The starting design was a 69-residue minibinder with three helices, set against a hydrogenase maturation protease from Eubacteriales. All structures and outcomes described here were predicted by a model, and none was measured experimentally.

Target sequence: MIKIFAIGNIILGDDGIGVKVMEFIGAQLESYSEEVKVLIVGIDYIYCLNEINKEDTVILVDSTYFGIEPGRVSVLNLKECDKFISPCRDMHSENLLRVLREEYREIPGYLVGIEVEKVNYSLELSKTLKDNFSEITKKVFREIKRIIGDINA

Starting binder sequence: NEIRRRFLLRQFDETMRILKGYADRMNDEDEAVVDFFLDFVEENPDDPGAIMDALYALQDFVLAIMERQ

Folding the sequences together gives this model.
Amino acid sequence: MIKIFAIGNIILGDDGIGVKVMEFIGAQLESYSEEVKVLIVGIDYIYCLNEINKEDTVILVDSTYFGIEPGRVSVLNLKECDKFISPCRDMHSENLLRVLREEYREIPGYLVGIEVEKVNYSLELSKTLKDNFSEITKKVFREIKRIIGDINA
Amino acid sequence: NEIRRRFLLRQFDETMRILKGYADRMNDEDEAVVDFFLDFVEENPDDPGAIMDALYALQDFVLAIMERQ
Repeated sequence: MIKIFAIGNIILGDDGIGVKVMEFIGAQLESYSEEVKVLIVGIDYIYCLNEINKEDTVILVDSTYFGIEPGRVSVLNLKECDKFISPCRDMHSENLLRVLREEYREIPGYLVGIEVEKVNYSLELSKTLKDNFSEITKKVFREIKRIIGDINA
Repeated sequence: NEIRRRFLLRQFDETMRILKGYADRMNDEDEAVVDFFLDFVEENPDDPGAIMDALYALQDFVLAIMERQ
């Protein structure tokens, strides 16, 4: 199956962007393909790990801290995250990536990352991410469809 | 879920007790952050995921307070 995990803490402003995007488009993604299951896990990586089978492809949807334009969507192979991204250590996905590498070395995986503008103690997204939310969801949906197409090709 | 909820609430309460030991390092803005965490948990009492979100944010906050000189 293709397991899509939404990761982030919704009470830390833009850190919750992956969760909020996937809450909005998750049902549409599951309708798009029978092989897709969307799971909103927040920061519960143990729950995430318990849902992964060796046959699965994993897609993590999370916030990024690359210092690029806020709201920009990046797609990375999980092995690329290890190689290029020291800012990833502040992402919840970095701890999960390390565990996946140790326990499930052969599982194909992708990060679909959404760049933060502001991380604070708030239930609200930053103005930039809020104003561009519709565009962000469309980009994330498009990129996930591209990944699914590549897997099935 | 009830066992997981109770465990997370106990950890949240214990973390709050630790923070109280550093109250002299906190200003009014810090107190507002604590109130935000308490309000969030109170508004989501039966949601283990919400309690976990609040717990991890609180733990991060307490570490920042402990490191303040």

The binder lay mainly against loops of the target. From its second helix, Val33, Phe36, Phe37 and Phe40 covered a patch formed by target Ile11, Tyr121, Ser122 and Leu123. On its third helix, Met52 and Tyr56 rested against target Ile43, Ala57 against Ile11 and Leu12, and Phe61 against Tyr121, while the backbone of Asp53 hydrogen-bonded to target Asn9. The first helix supplied a salt bridge from Arg4 to target Asp44. Each mutant was built on the reference, the best design up to that point, and compared with it. Substitutions always refer to the binder.

With the starting design as the baseline, Phe37→Ile, Asp53→Gln and Ala64→Glu together raised predicted affinity. The longer, neutral Gln53 kept the bond to target Asn9, reached Ile43 and added a hydrogen bond to the backbone of Ile10. Glu64 packed against target Tyr121 and hydrogen-bonded to it, where alanine had made no lasting contact. Ile37 only grazed Tyr121 and gave up phenylalanine's contact with Ile11. The new polar contacts plausibly outweighed that loss, and all three substitutions entered the reference.

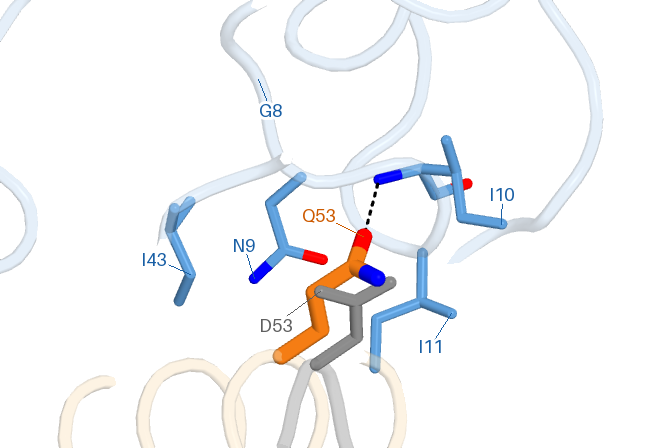
Asp53→Gln beside target Asn9, Ile10 and Ile43, with the old side chain in gray, the new one in orange and target residues in blue. The close-ups each come from a single predicted structure, whose polar contacts are dashed; only those that persist from model to model count as bonds in the text.

With Gln53→Glu, Tyr56→Ile and Asp60→Pro, the binder was predicted to bind much less avidly. No reliable complex emerged. Gln53 had bonded to the target backbone and Tyr56 had covered target Ile43, whereas Asp60 had hardly been in contact. Glutamate lacks glutamine's hydrogen-bond donor and proline disrupts helices, so there was more than one possible cause.

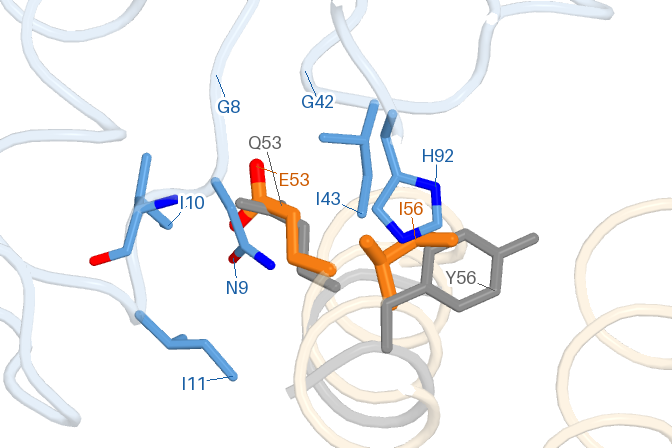
Gln53→Glu and Tyr56→Ile near target Asn9, Ile10 and Ile43.

Where Phe61→Ile was made, computed affinity fell steeply. Phe61 had packed on target Tyr121 and hydrogen-bonded to it through its own backbone, but the mutant could not be placed with confidence. Hydrophobicity alone was apparently insufficient here, since a branched side chain failed to stand in for the flat ring.

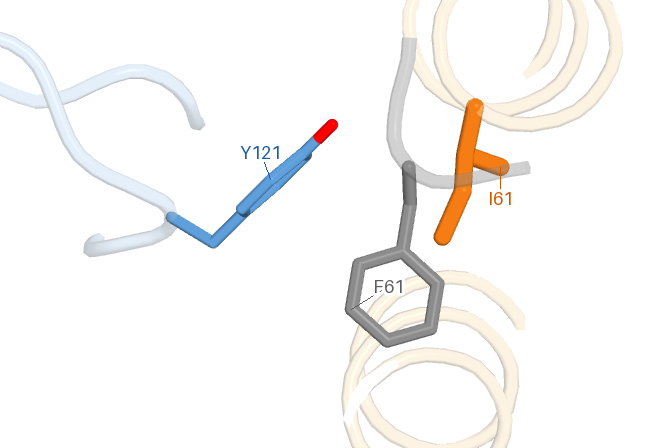
Phe61→Ile next to target Tyr121.

Against the reference, Phe40→Trp with Gln53→Arg lowered predicted affinity sharply. The binding arrangement became uncertain. Phe40 had fitted against target Ile10, Ile11 and Leu123, with Gln53 close by at Asn9 and Ile10. Both replacements were larger, and either could have crowded this loop.

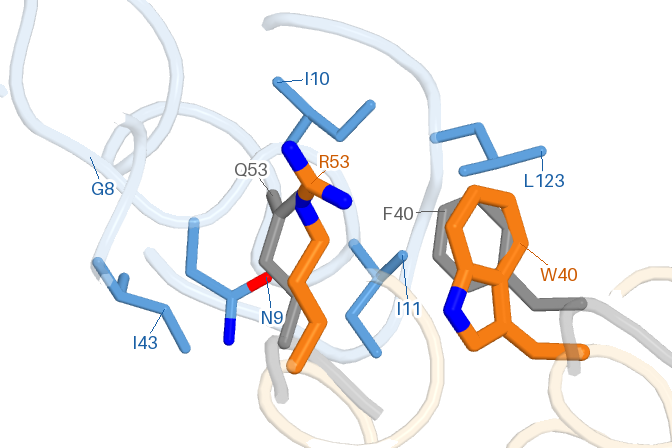
Gln53→Arg and Phe40→Trp around target Asn9, Ile10, Ile11 and Leu123.

With Val33→Arg, Ala57→Gly and Glu64→Ala, the binder was expected to bind far less avidly. The model found no dependable pose. The substitutions put a charge where valine had met target Tyr121, removed the methyl group that had touched Ile11 and Leu12, and withdrew the glutamate's hydrogen bond to Tyr121. Their separate costs could not be read from this mutant.

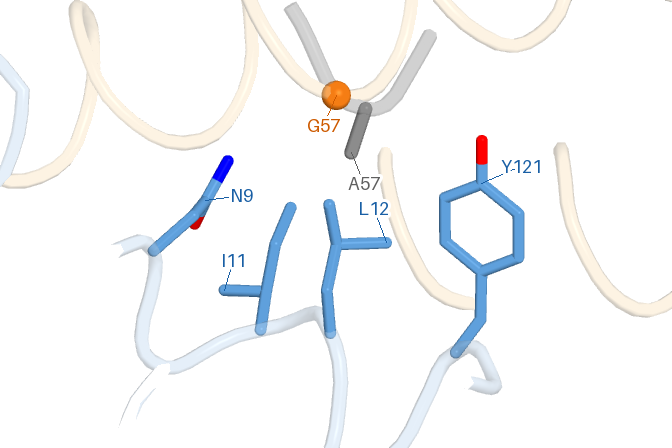
Ala57→Gly near target Ile11 and Leu12.

Where Phe36→Tyr was made, modelled affinity slipped. Phe36 had nestled among target Ile11, Tyr121, Ser122 and Leu123, and the added hydroxyl left the complex poorly defined. This largely nonpolar site may have offered neither room nor a partner for a hydroxyl.

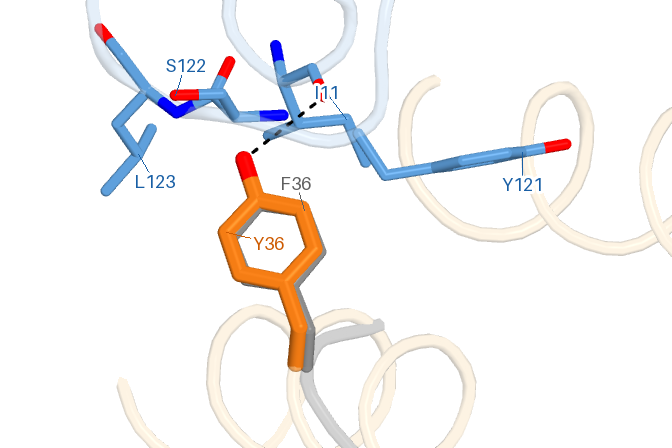
Phe36→Tyr among target Ile11, Tyr121, Ser122 and Leu123.

Relative to the reference, Phe36→Leu with Ala54→Pro greatly lowered predicted affinity. No convincing pose remained. Leucine offered less surface to the patch that Phe36 had covered. Ala54 had only brushed target Ile11, but a proline there could have distorted the third helix, so the loss could not be assigned to leucine alone.

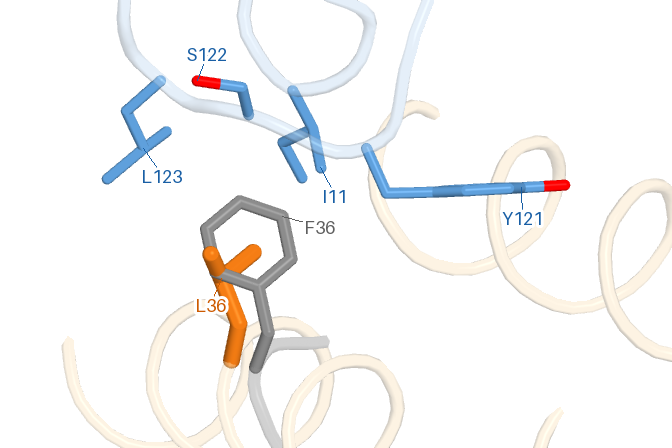
Phe36→Leu facing target Ile11, Tyr121, Ser122 and Leu123.

With Arg4→Tyr and Met52→Trp, the model suggested less avid binding. Tyr4 scarcely reached target Asp44, so the salt bridge was gone, while Trp52 met Ile43 and Asp44 as methionine had. Elsewhere, Tyr56 gained contact with target Leu12, and Asp60 replaced Glu64 as a hydrogen-bond partner of target Tyr121. Either the lost charge pair or the bulk of tryptophan could have been responsible.

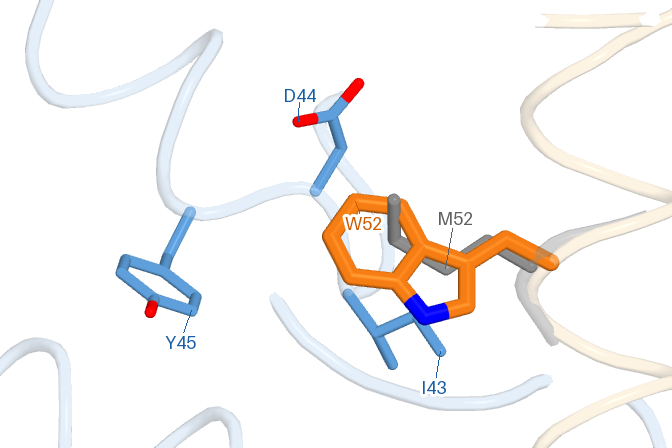
Met52→Trp beside target Ile43, Asp44 and Tyr45.

Where Phe40→Tyr was made, predicted affinity was roughly preserved. The ring still lay on target Ile11 and Leu123 but left Ile10. Gln53 lost its bond to the Ile10 backbone, and at target Tyr121, Ala57 gained packing as Glu64 lost it. Position 40 thus seemed to accept a hydroxyl more readily than position 36, but without a gain the reference kept phenylalanine.

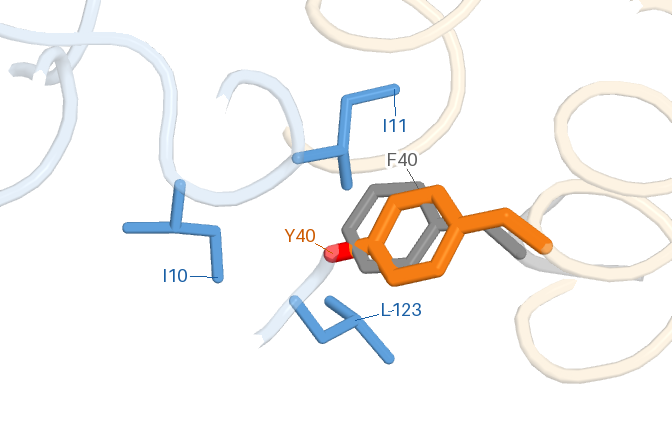
Phe40→Tyr against target Ile10, Ile11 and Leu123.

With the reference as the baseline, Asp60→Ser raised computed affinity. Aspartate had only skimmed target Leu12 and Tyr121, and serine merely brushed Tyr121. The larger changes were in its neighbours: Tyr56 now packed on target Leu12 and hydrogen-bonded to the backbone of Arg89, while Ala57 shifted from Leu12 toward Tyr121. Removing a charge with no good partner may have let the helix settle more comfortably. Ser60 was carried forward.

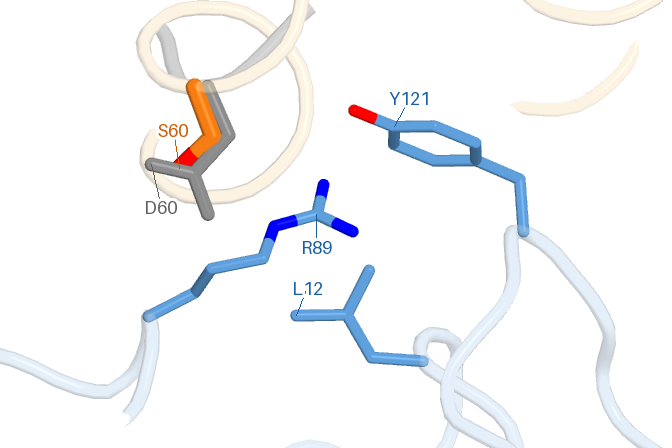
Asp60→Ser near target Leu12, Arg89 and Tyr121.

With Tyr56→Val and Phe61→Arg, the binder was predicted to bind far less avidly. Its placement became unreliable. Tyr56 had contacted target Leu12, Ile43 and the backbone of Arg89 and Asp90, and Phe61 had rested on Tyr121. Given the earlier result with isoleucine, losing the ring at position 61 could have been enough, which left the effect of Val56 unknown.

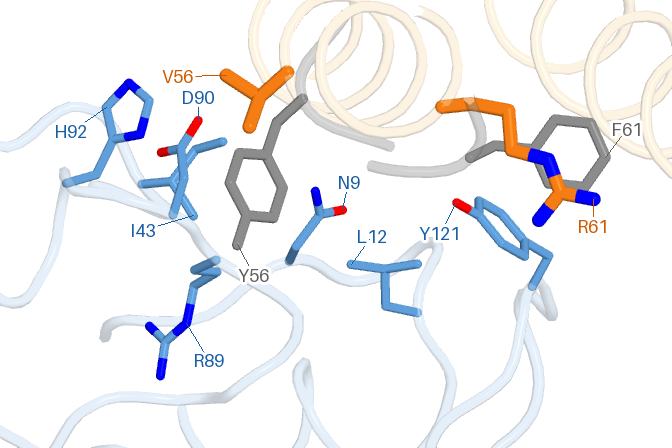
Tyr56→Val and Phe61→Arg with target Leu12, Ile43, Arg89, Asp90 and Tyr121.

Where Val33→Arg was made alone, predicted affinity dropped heavily. Valine had packed against target Tyr121, and with arginine no trustworthy complex formed. A long, charged side chain probably fitted poorly in this nonpolar contact. This substitution could therefore have accounted for the earlier loss seen alongside Gly57 and Ala64.

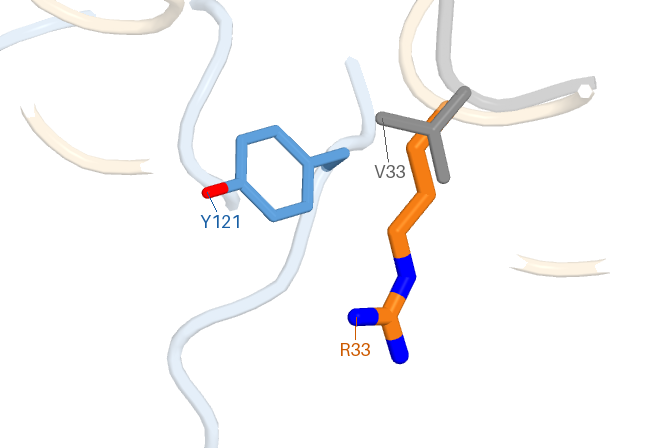
Val33→Arg next to target Tyr121.

Compared with the reference, Ala50→Leu with Tyr56→Ser raised predicted affinity. Leu50 reached target Ile10, creating a hydrophobic contact that alanine had not made. Ser56 gave up tyrosine's packing and hydrogen bonds and only lightly touched target Asn9 and Ile43. The contacts did not fully explain the gain, but they showed that a well-connected residue could be dispensable. Both substitutions joined the reference.

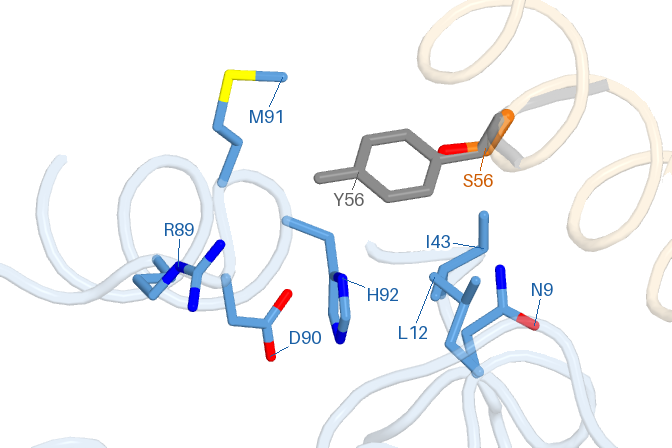
Tyr56→Ser near target Asn9, Leu12, Ile43, Arg89 and Asp90.

With Gly49→Asn, the binder was expected to bind more avidly. Glycine had made no steady contact, whereas asparagine hydrogen-bonded to the backbone of target Val41. Glu64 also regained its packing on target Tyr121. A short amide appeared well suited to the exposed backbone of this loop, and Asn49 was retained.

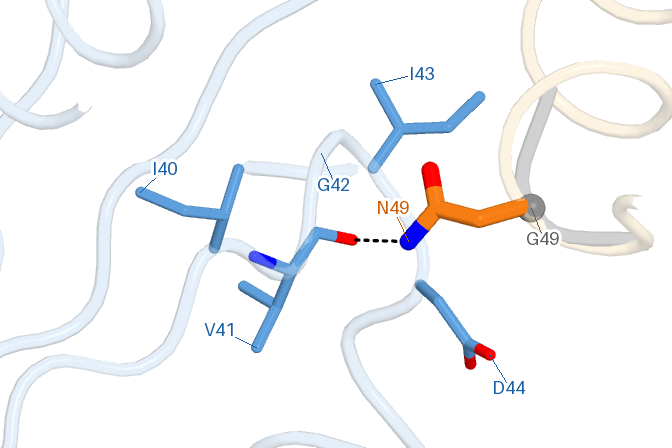
Gly49→Asn beside target Val41, Gly42 and Ile43.

Where Phe36→Met, Met52→Leu and Phe61→His were combined, modelled affinity fell a long way. Each new residue kept its predecessor's target partners, although Ile37 lost contact with target Tyr121 and Ala57 with Leu12. Replacing both phenylalanines may have loosened the fit around Tyr121, a reminder that touching the same residues need not mean fitting them equally well.

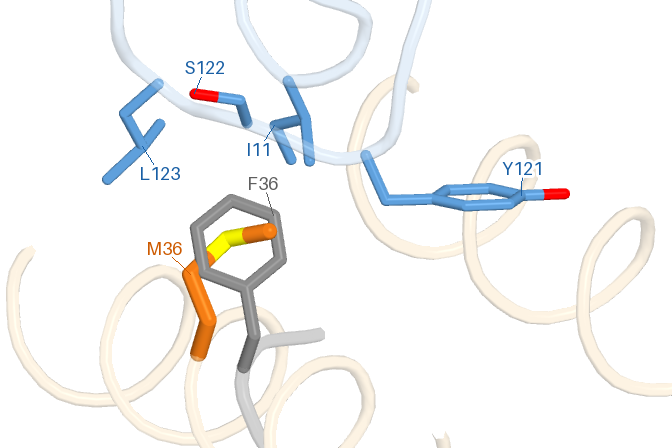
Phe36→Met among target Ile11, Tyr121, Ser122 and Leu123.

Against the reference, Arg25→Lys with Phe61→His lowered predicted affinity substantially. Position 25 had no steady target contact before or after. His61 packed on target Tyr121 and hydrogen-bonded to it, but the bond from its backbone disappeared, as did the contacts of Glu64 with Tyr121 and of Ala57 with Leu12. The smaller, more polar ring was the likelier cause, though it was not tested alone.

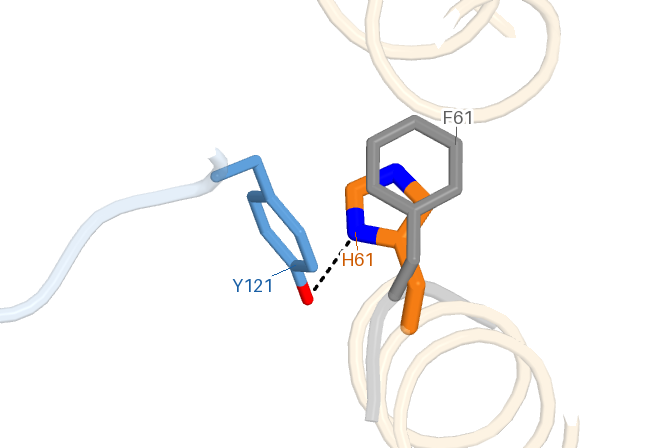
Phe61→His next to target Tyr121.

With Met52→Leu alone, the binder was predicted to bind about as before. Leucine covered target Ile43 and Asp44 just as methionine had, suggesting that either medium-sized hydrophobic side chain would serve. This also pointed to Met36, His61 or both as the source of the earlier triple mutant's loss. The reference kept Met52.

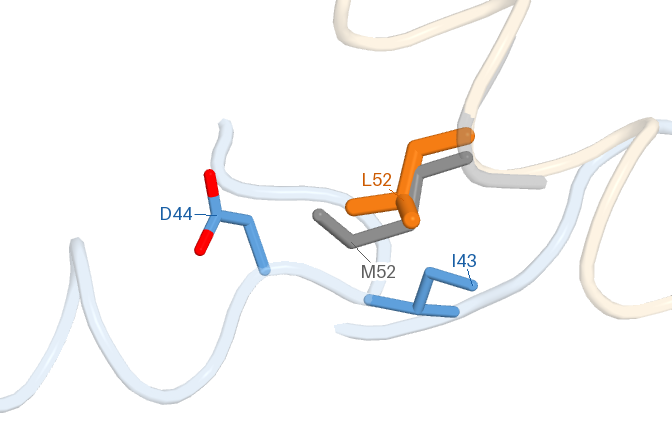
Met52→Leu against target Ile43 and Asp44.

Where Val33→Ile and Phe61→His were made together, computed affinity declined. Both residues still packed on target Tyr121, but position 61 no longer hydrogen-bonded to it, Glu64 lost its hold on it, and Ala57 left target Leu12. Every mutant carrying His61 had now done worse, which implicated histidine and left the effect of Ile33 unresolved.

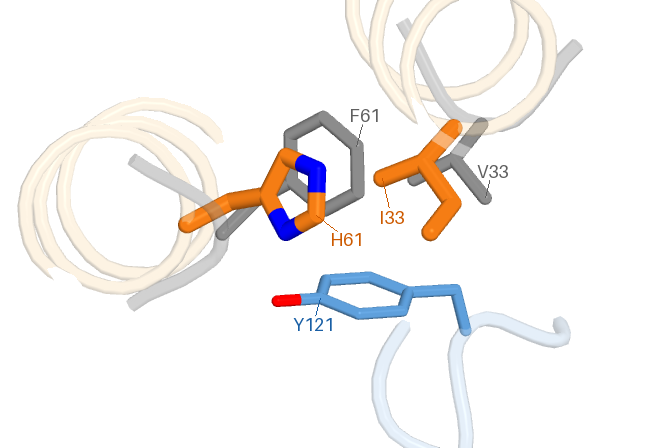
Phe61→His and Val33→Ile around target Tyr121.

With the reference as the baseline, Leu50→Trp, Ala57→Val and Glu64→Asp lowered predicted affinity markedly. Trp50 packed on target Ile10, which leucine had by then only grazed, Val57 added contact with Tyr121, and Gln53 gained a bond to the backbone of target Gly8. However, the shorter Asp64 made no steady contact, and both Ile37 and Phe61 came away from Tyr121. Extra bulk at position 57 may have wedged the surfaces apart, although the substitutions could not be judged separately.

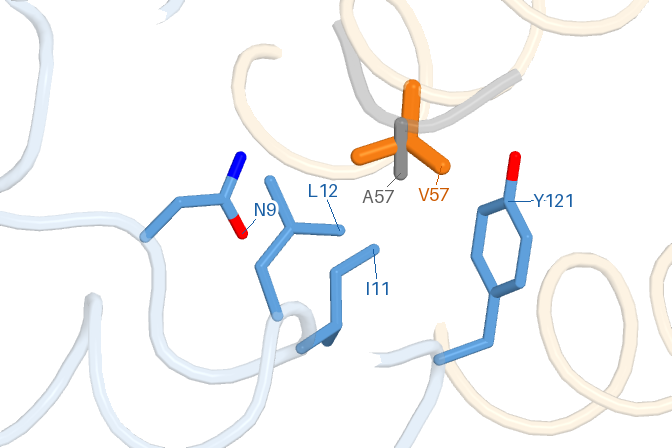
Ala57→Val near target Ile11, Leu12 and Tyr121.

The best design overall was the reference established by Gly49→Asn. It carried Phe37→Ile, Gly49→Asn, Ala50→Leu, Asp53→Gln, Tyr56→Ser, Asp60→Ser and Ala64→Glu. It was predicted to bind far better than the starting design, with a confidently modelled interface.

Final binder sequence: NEIRRRFLLRQFDETMRILKGYADRMNDEDEAVVDFILDFVEENPDDPNLIMQALSALQSFVLEIMERQ

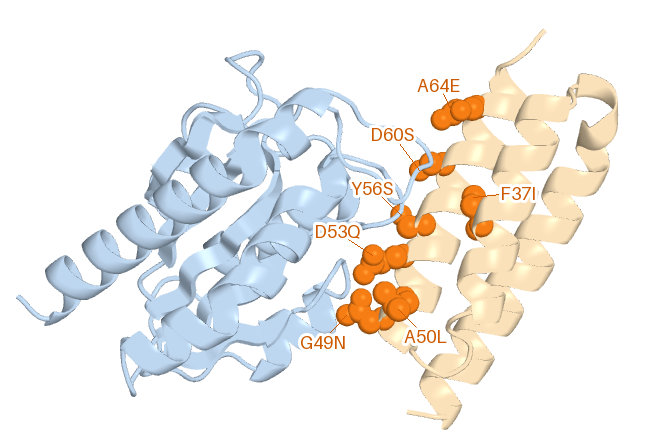
The whole final complex, with the target in pale blue, the binder in pale orange and side chains that differ from the start as orange spheres.

Taken together, the predictions favored a close, mostly nonpolar fit around target Tyr121, Ile11 and Leu123. On the binder this meant phenylalanine at 36 and 61, compact valine at 33, and phenylalanine or tyrosine at 40. Ile37, a small Ala57 and a Glu64 long enough to hydrogen-bond to Tyr121 completed that fit, though none was tested alone. Along the target's loops, the predictions favored neutral amides that reached the backbone, with Asn49 at Val41 and Gln53 at Asn9 and Ile10. Methionine or leucine served at 52 against target Ile43, and Arg4 paired with target Asp44. Serine was preferred to aspartate at 60, and Ser56 did well together with Leu50.

The clearest things to avoid were arginine at 33, tyrosine at 36 and isoleucine at 61. Other replacements of those two phenylalanines, prolines in the third helix, and tryptophans at 40, 50 or 52 appeared only in combinations, but all of those were predicted to bind more weakly.